# A nanobody on an archaeal Rpo11: which side chains suit the site?

What is the target? It is Rpo11, a small subunit of the DNA-directed RNA polymerase from a Candidatus Aenigmatarchaeota archaeon; the sequence here may be one domain of it. In archaeal polymerases, Rpo11 pairs with Rpo3 as part of the enzyme's assembly platform.

Target sequence: MNVKVLEDKKEKLLLEFEDETETITNLLATQIWNEKGEAAAVRDHPFIENPKLVVIGRNPKRLLTKASTALEEQCDEFKEKFRRALEK

What does the site look like? One side is a helix carrying N26, A29, T30, W33 and N34. Beside it run strands with a greasy, mostly small-residue surface: L14, A39, A40, A41, V42, V54 and I56. Charges dot the area, with E7, E38 and D44 negative and K12, K36 and K52 positive.

What is the binder? It is a nanobody, a single antibody domain that makes contact mainly through three loops, CDR1, CDR2 and CDR3. Numbering is sequential along each chain, not a standard antibody scheme. Both chains have a residue 33, so the owner is always stated.

Starting binder sequence: QVQLVETGGGSVQAGDSLTLSCAASERTFRLLWSGWYRQVPGKEREPVAALNVGSGIRNYADSVEGRFTISRDNAKNTMYLRMSSLKPEDTAVYYCAAIYQDGYGDYYRYWGQGTQVTVSS

A model of the two together, with the target as the first chain:
């Protein structure tokens, strides 16, 4: 996964994700919503363009960081629950 | 350039249903994301529901999950919030919002003017 910053403005962040599907941008957009932010997952031309994420609002970098941390915590929780399920 | 106009608000009793509509005035911009927010006087505007247009993924606040449905009608260029099993706590001014992409690839967020929903016990 390669992340390119296409725009970095006070209240707008636009990212492009190389070697990824819409899955990562959809996950991030949903998690940004859980952090009370606004984001759109965009992919105009699936065979030509990479997935993009636009984050709009106050401090979009902080929103994205919070969203990413929350996803990491969810992954950690899944790993623990999965391990416990296998021990039965 | 883009104007969002909400309609469908009003006064109802607890348990009733309402459907809010949000119509966009401009069609040259591409709709990417749609959201509904609400605000009670003295409080911050809070998110209620969102739709990512490309993926079709819908998100809801916990307080409205199972009762509210966000949707869109492409043919009418209209966005909707169907609210059922309304509670006095749902009383607020409801705003629609949208993220558009313009012809140059730039992204903008627009707000509607708001519509009042009042739910009596």
């Amino acid at each position: 996964m390669n992340v390119k910053v296409l725009e970095d403005k006070k209240e707008k962040l636009l990212l492009e994700f190389e070697d990824e599907t819409e899955t990562i941008t959809n996950l991030l957009a949903t998690q940004i919503w859980n952090e009370k932010g606004e984001a759109a997952a965009v992919r105009d031309h699936p065979f030509i363009e990479n997935p993009k994420l636009v984050v709009i609002g106050r401090n979009p970098k902080r929103l994205l960081t919070k969203a990413s941390t929350a996803l990491e915590e969810q992954c950690d929780e899944f790993k623990e629950k999965f391990r416990r399920a296998l021990e039965k | 350039q883009v104007q969002l106009v909400e309609t469908g608000g009003g006064s109802v009793q607890a348990g009733d249903s309402l459907t809010l509509s949000c119509a966009a005035s401009e069609r040259t911009f591409r709709l990417l994301w749609s959201g509904w927010y609400r605000q009670v006087p003295g409080k911050e505007r809070e998110p209620v529901a969102a739709l990512n247009v490309g993926s079709g993924i819908r998100n809801y606040a916990d307080s409205v999950e199972g009762r509210f449905t966000i949707s869109r009608d492409n043919a009418k260029n209209t966005m909707y919030l169907r609210m059922s099993s309304l509670k006095p706590e749902d009383t607020a001014v409801y705003y629609c919002a949208a993220i558009y992409q313009d012809g140059y690839g730039d992204y903008y967020r627009y707000w509607g003017q708001g519509t009042q929903v009042t739910v009596s016990s």

Structures and outcomes alike are computed, not measured, and a laboratory test of binding could disagree with these model predictions. Each variant below is compared with the running best, which at first is the starting design.

## Facing the strands

Hey, W33Y in CDR1, N52Q in CDR2 and Y107F in CDR3, all together: good idea or bad idea for binding?

Result: Good idea; predicted affinity rises, and all three mutations carry forward. The binder's W33 packs on E38, A39 and A40, while Y33 keeps only E38. N52 hydrogen-bonds to the backbone of A41, and the longer Q52 reaches the backbones of both A39 and A41. F107 keeps its own backbone hydrogen bond to K12 and its packing on L14 and V54, and adds V42. A less polar ring plausibly suits that greasy patch, but the three changes arrive together and none can be credited alone.

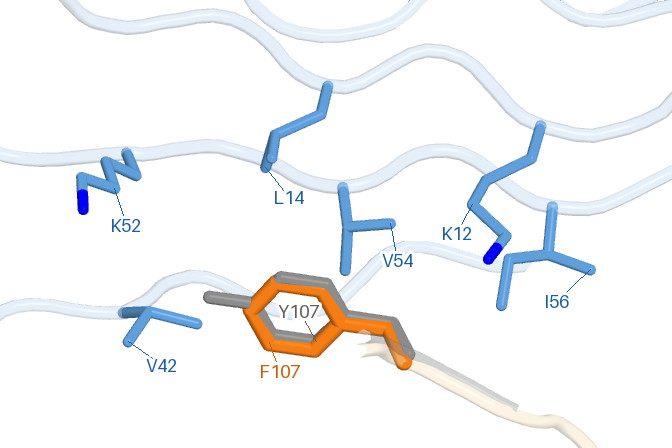
Close-up of Y107F, with the old side chain gray, the new one orange and the target's K12, L14, V42 and V54 among the residues in blue. Throughout, dashed lines are the polar contacts of just the one model drawn; the text counts only contacts that most of the models share.

Suppose someone swapped in F29L, in CDR1. Would that be an upgrade for binding?

Result: No, more of a wash in the predictions, so the running best stays as it was. Neither F29 nor L29 makes a steady contact with the target. The binder's Y33 does pick up packing on the target's W33, without a visible gain in the ranking. One greasy side chain replaces another away from the interface, which probably explains the small effect.

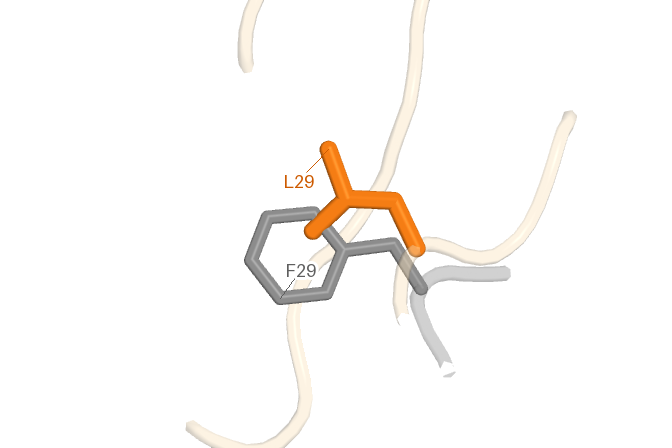
Close-up of F29L, where no target residue is close enough to be drawn.

Tighter or looser binding after Y108M, in CDR3?

Result: Neither, really; predicted binding holds steady and the running best is unchanged. Y108 sits at the rim and only grazes the target's I56, and M108 does the same. With so little contact to begin with, exchanging an aromatic ring for a flexible chain likely has little to act on.

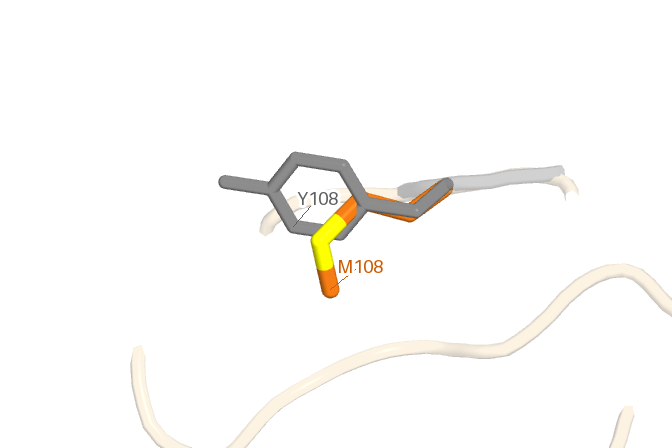
Close-up of Y108M, where no target residue is close enough to be drawn.

Would one anticipate the R30P, A50P and Y108I variant to bind the target less well than the running best?

Result: Yes, much weaker binding is predicted, and none of the three mutations is kept. Before the change, R30 forms a salt bridge with D44 and A50 packs on the target's W33. Afterwards the model cannot place the binder dependably, so there are no new contacts to read. Proline has no charge to offer D44, and its rigid ring may also disturb a loop. Which mutation does the most harm remains open.

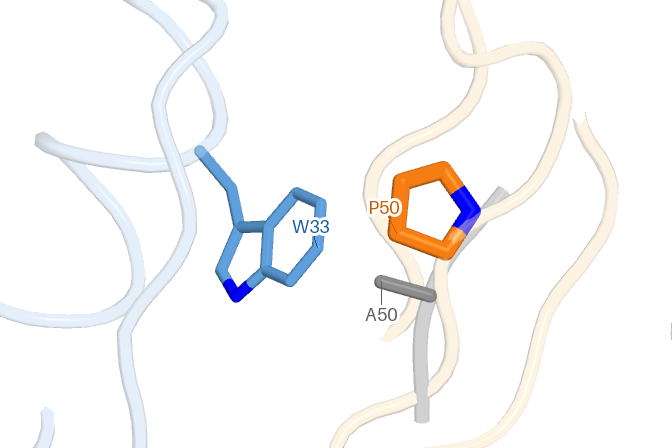
Close-up of A50P, with the target's W33 drawn.

Hey, Y108F: good idea or bad idea for binding?

Result: Neither, really. Predicted binding holds steady, and Y108 stays in the running best. F108 keeps the ring, drops the hydroxyl and still only grazes I56. The hydroxyl has no evident partner on the target, so losing it plausibly costs nothing.

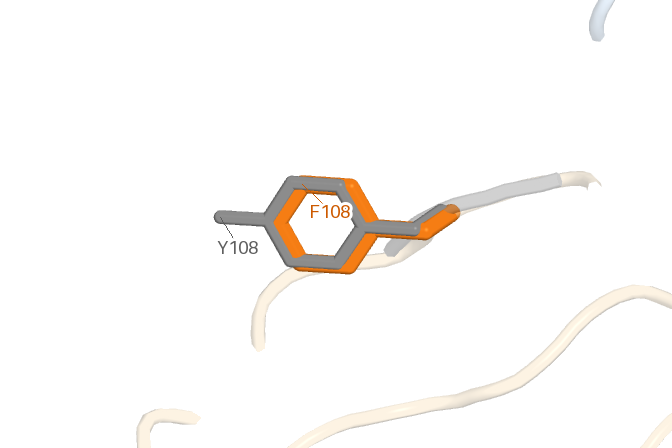
Close-up of Y108F, where no target residue is close enough to be drawn.

## The small-residue patch and the helix tryptophan

Suppose someone swapped in I99L, in CDR3. Would that be an upgrade for binding?

Result: No, a predicted downgrade, so I99 stays. I99 packs on A39, A40 and I56. L99 makes only light contact with E38, A40 and V54, while F107 loses its backbone hydrogen bond to K12 and R109 loses its packing on I56. Leucine is just as greasy and about as large, so the difference probably lies in the shape of the side chain.

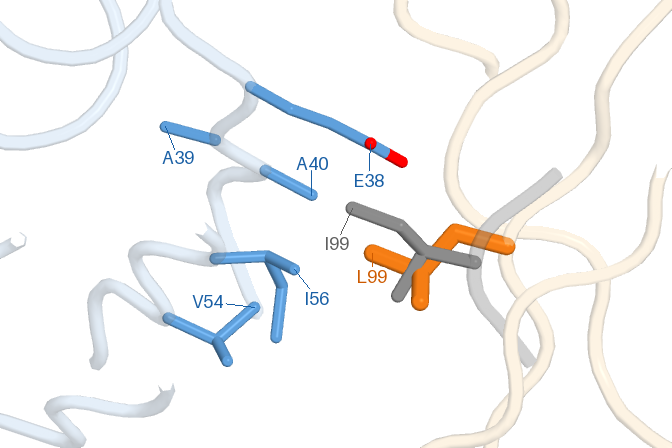
Close-up of I99L, with the target's E38, A39, A40, V54 and I56 drawn.

Tighter or looser binding after F107Y, which restores the starting residue in CDR3?

Result: Neither, really; the two are predicted to bind about equally, and F107 remains. Y107 keeps the backbone hydrogen bond to K12 and the packing on L14 and V54, but gives up V42. Elsewhere, the binder's Y33 gains packing on the target's W33. Both residues offer an aromatic ring, which seems to be what matters more here than the hydroxyl.

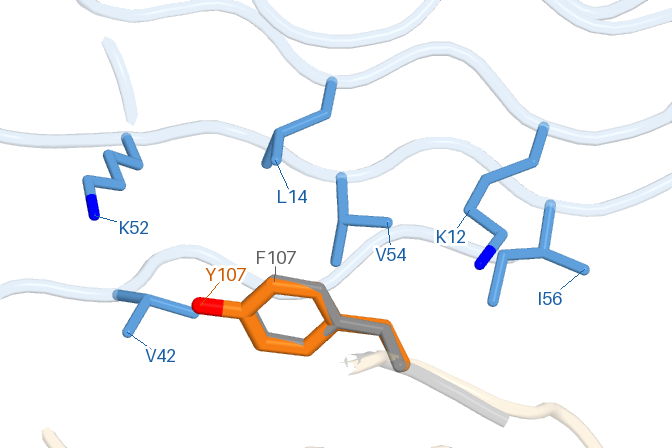
Close-up of F107Y, with the target's K12, L14, V42 and V54 among the residues drawn.

Would one anticipate the A50L, N59A, I99L and Y108N variant to bind the target less well than the running best?

Result: Yes, weaker binding is predicted, and all four mutations are dropped. L50 and A59 still pack on the target's W33, as A50 and N59 do. L99 keeps I56 but loses A39 and A40, and N108 no longer touches the target. New hydrogen bonds from R30 to the backbone of R43 and from Y33 to E38 do not make up the difference. Q52 loses the backbone of A41, F107 loses K12, and R109 loses I56. I99L is predicted to weaken binding by itself, so it likely contributes; the shares of the others are unclear.

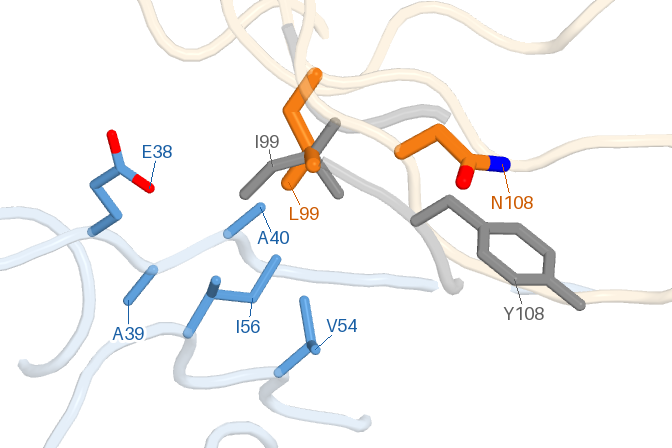
Close-up of I99L and Y108N, with the target's E38, A39, A40, V54 and I56 drawn.

Hey, A50L alone, in CDR2: good idea or bad idea for binding?

Result: Bad idea; predicted binding drops, and A50 stays. L50 actually touches more of the helix, packing on T30 as well as on the target's W33. The only listed loss is L32's packing on V42. The contacts do not fully explain the result, though a bulkier side chain may fit less comfortably in this spot.

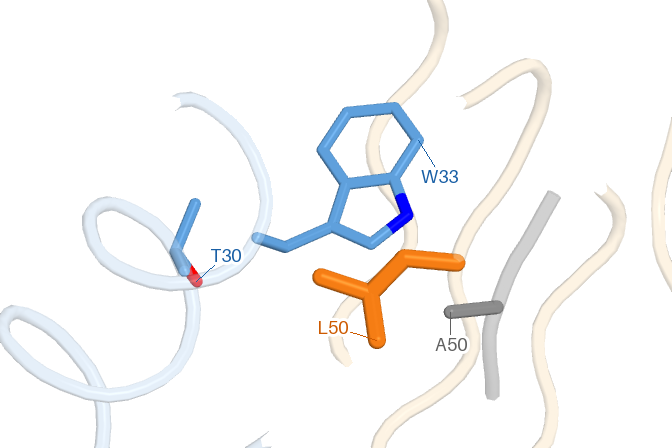
Close-up of A50L, with the target's T30 and W33 drawn.

Suppose someone swapped in R30P, Y33H, Q52E and I99T. Would that be an upgrade for binding?

Result: No, a large predicted downgrade, and the running best is untouched. The model again finds no dependable placement. At stake are R30's salt bridge with D44, Y33's packing on E38, Q52's hydrogen bonds to the backbones of A39 and A41, and I99's packing on A39, A40 and I56. Threonine is more polar than isoleucine and so probably suits that greasy patch less well, but the four changes cannot be separated.

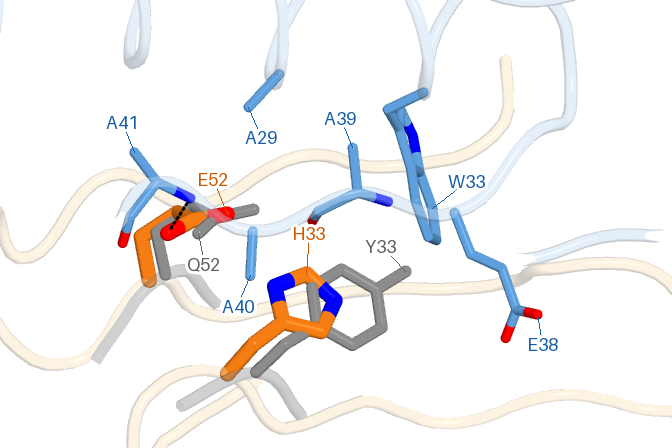
Close-up of Q52E and Y33H, with the target's A29, W33, E38, A39, A40 and A41 drawn.

## The acidic edge: E38 and D44

Tighter or looser binding after R109L, in CDR3?

Result: Tighter, by prediction, and L109 joins the running best. R109 forms a salt bridge with E38 and packs on E38 and I56. L109 gives up the salt bridge but keeps the packing on both. The binder's Y33 now packs on the target's W33, while L32 loses V42. As this is a single mutation, the gain belongs to it; a greasy side chain against I56 may be worth more here than the charge pair.

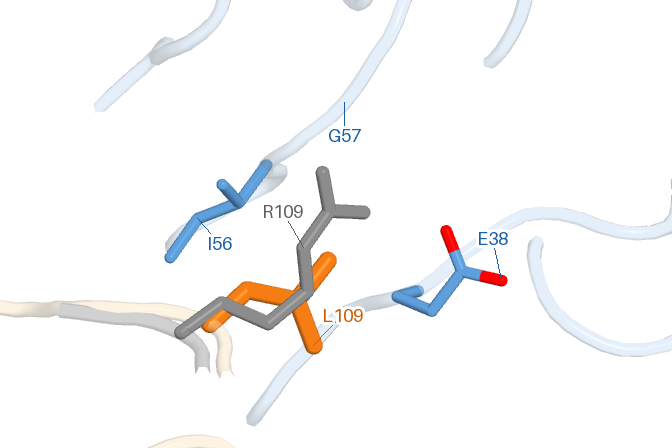
Close-up of R109L, with the target's E38, I56 and G57 drawn.

Would one anticipate the Y33N variant to bind the target less well than the running best?

Result: Yes, weaker binding is predicted, so Y33 is retained. Y33 packs on the target's W33 and E38. N33 instead hydrogen-bonds to the backbone of A39 and packs on A40. Nearby, Q52 trades its hydrogen bonds to the backbones of A39 and A41 for one to T30. Asparagine has no aromatic ring to lay against the tryptophan, a likely reason for the loss.

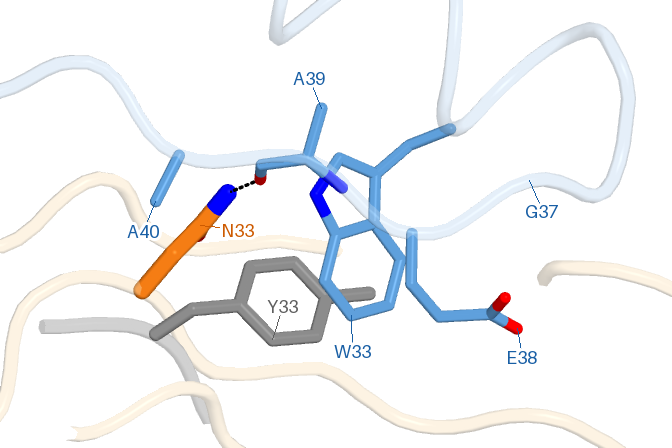
Close-up of Y33N, with the target's W33, G37, E38, A39 and A40 drawn.

Hey, Q52N, Q101E, Y108W and L109S together: good idea or bad idea for binding?

Result: Bad idea; predicted binding drops sharply, and nothing is carried forward. N52 keeps the backbone of A41 but loses that of A39. E101 puts a negative charge near D44, where Q101 is neutral. W108 still only grazes I56. S109 hydrogen-bonds to E38 and holds on to I56, but no longer packs on E38. Y37 also leaves E38 for the backbone of G37, and L32 loses A40. New contacts from N59 to T30 and from W111 to E38 do not rescue the variant. Repulsion between E101 and D44 probably hurts, though its share is unknown.

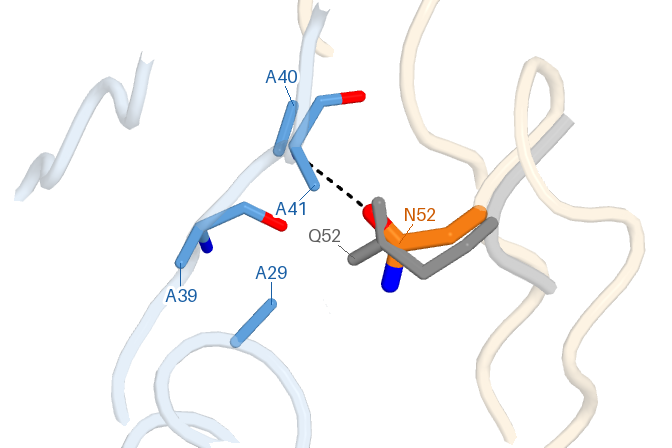
Close-up of Q52N, with the target's A29, A39, A40 and A41 drawn.

Suppose someone swapped in Y33E, I57V and L109N. Would that be an upgrade for binding?

Result: No, a large predicted downgrade, and all three are rejected. E33 loses the packing on the target's W33 and E38, and only brushes A39 and A40. V57, one carbon shorter than I57, gives up packing on N26 for a light touch on T30. N109 hydrogen-bonds to E38 and still packs on I56, while Y37 loses E38 altogether. Placing a negative charge at binder position 33, in an area that already holds E38, is a plausible problem, but no single mutation is isolated.

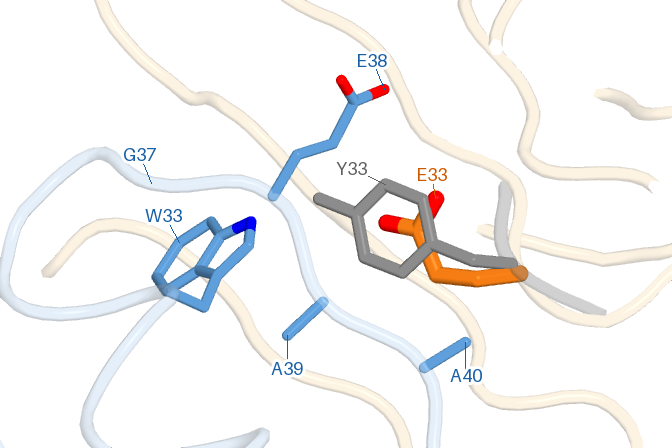
Close-up of Y33E, with the target's W33, G37, E38, A39 and A40 drawn.

Tighter or looser binding after R30H, Q52M, Q101K and F107Y?

Result: Looser, by prediction, and the running best stands. H30 loses the salt bridge with D44, but K101 forms one with the same residue. M52 packs on A29 and gives up both backbone hydrogen bonds, to A39 and A41. Y107 keeps every contact of F107, and L32 regains V42. Methionine cannot replace the hydrogen bonds of glutamine's amide, which may be part of the cost.

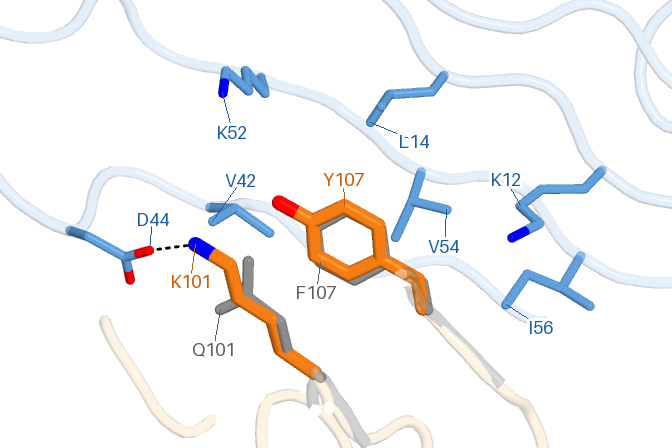
Close-up of F107Y and Q101K, with the target's K12, L14, V42, D44 and V54 among the residues drawn.

## Along the helix and out to the far strand

Would one anticipate the L32F, Y33S, S55K and F107L variant to bind the target less well than the running best?

Result: Yes, far weaker binding is predicted, and none of the four is kept. Once more the placement is not dependable, so only the old contacts can be discussed. L32 packs on A40, Y33 on the target's W33 and E38, and F107 on L14, V42 and V54, while S55 merely brushes N26. Serine and leucine remove aromatic rings at positions 33 and 107, a likely but unproven source of the trouble.

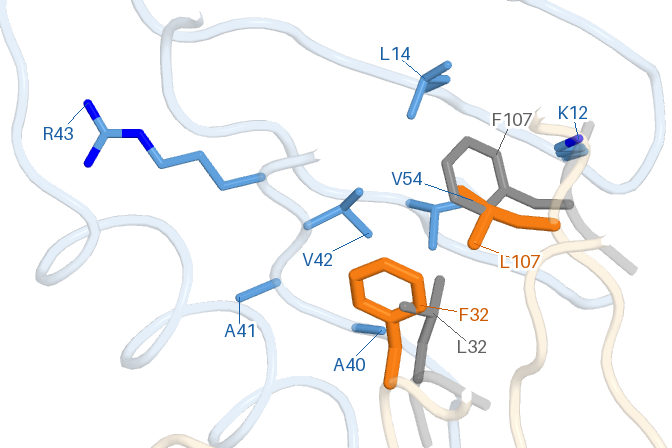
Close-up of F107L and L32F, with the target's L14, A40, V42 and V54 among the residues drawn.

Hey, R30N, S55N and N59D: good idea or bad idea for binding?

Result: Bad idea; predicted binding drops, and the running best remains. There are gains: N55 hydrogen-bonds to N26, D59 hydrogen-bonds to T30 and packs on it, Y37 reaches the backbone of G37, and the binder's E44 forms a salt bridge with K36. Against them, N30 loses touch with D44, and the binder's Y33 no longer packs on the target's W33. Asparagine carries no charge to pair with D44, which may account for some of the loss.

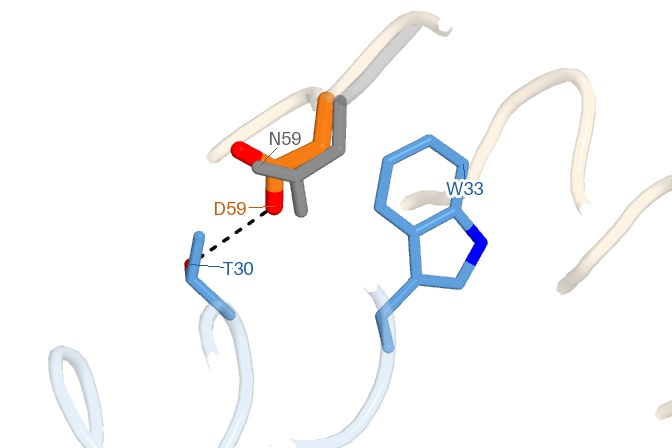
Close-up of N59D, with the target's T30 and W33 drawn.

Suppose someone swapped in F29L, N59Q, D102L and G105L. Would that be an upgrade for binding?

Result: Yes, a predicted upgrade, and all four mutations enter the running best. Q59 still packs on the target's W33, and adds packing on T30 and hydrogen bonds to N34 and the backbone of T30. L105 packs on L6, L14 and K52, where G105 has no side chain to offer. L29 and L102 make no steady contact. Elsewhere, I57 gains T30, Y33 hydrogen-bonds to the target's W33, and D106 no longer sits close to the like-charged E7. The new greasy contact from L105 is a plausible contributor, but the gain belongs to the group.

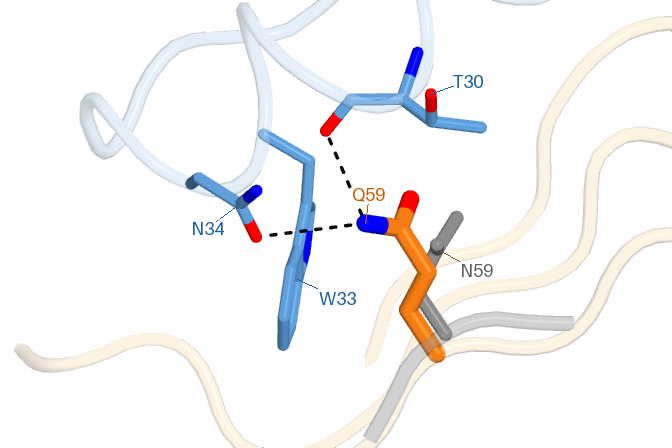
Close-up of N59Q, with the target's T30, W33 and N34 drawn.

Tighter or looser binding after Y33F, Q52N, Q101E and L109S?

Result: Looser, by prediction, and the running best keeps its own residues. F33 still packs on the target's W33 and E38 but loses the hydrogen bond to that tryptophan. N52 only grazes the strand and makes no hydrogen bond. E101 again places a negative charge near D44. S109 hydrogen-bonds to E38 and packs on I56, but not on E38. Y37 loses E38 and I57 loses T30, despite new contacts from L32 to V42 and from W111 to E38. The shorter, more polar or like-charged replacements probably share the blame.

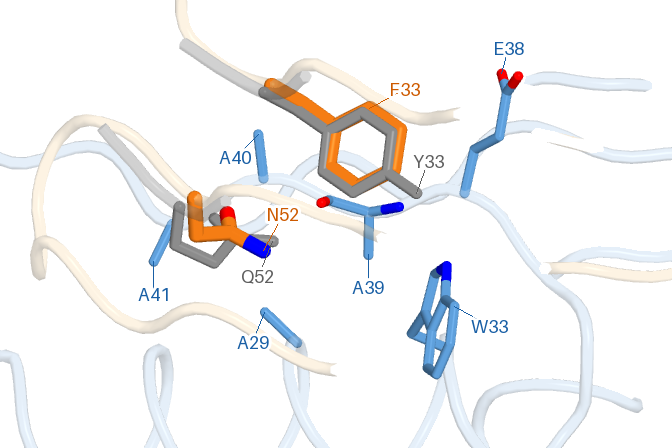
Close-up of Y33F and Q52N, with the target's A29, W33, E38, A39, A40 and A41 drawn.

## What this target wants from a binder

Which design is the overall best? It is the variant that brought in F29L, N59Q, D102L and G105L, on top of W33Y, N52Q, Y107F and R109L. It is predicted to bind far better than the starting design.

Final binder sequence: QVQLVETGGGSVQAGDSLTLSCAASERTLRLLYSGWYRQVPGKEREPVAALQVGSGIRQYADSVEGRFTISRDNAKNTMYLRMSSLKPEDTAVYYCAAIYQLGYLDFYLYWGQGTQVTVSS

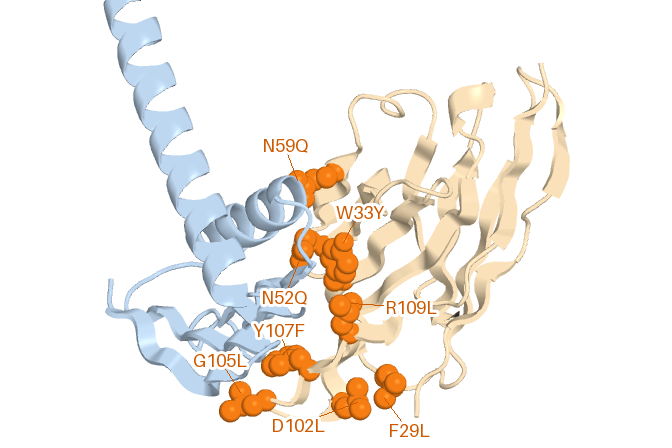
The whole final complex, with the target pale blue, the binder pale orange and the side chains that differ from the start shown as orange spheres.

Which positions carry the interface, and what does each need? The predictions favor a greasy core in CDR3. Position 99 wants isoleucine against A39, A40 and I56; leucine alone is predicted to be worse. Position 109 favors leucine over arginine, and serine or asparagine appears there only in losing groups. Position 107 accepts phenylalanine or tyrosine about equally. Leucine at 105 reaches L6 and L14, but is tried only within a winning group.

On the helix side, tyrosine at binder position 33 suits the target's W33 and E38. Asparagine alone is predicted to be worse, and phenylalanine, histidine, glutamate and serine all appear in losing groups. Position 50 favors small alanine over leucine. Glutamine looks good at 52 and 59, where it can hydrogen-bond to the target's backbone, though neither is tested alone. R30 is the natural partner for D44; every variant that replaces it loses ground, always alongside other mutations.

What should be avoided? The predictions speak against extra bulk at 50 and, less certainly, against proline at 30 or 50, negative charge at 33 or 101, and short polar residues at 109. Positions 29 and 108 matter less: F29L, Y108M and Y108F each leave predicted binding about level when made alone. Finally, more contacts do not guarantee a better prediction, as A50L shows.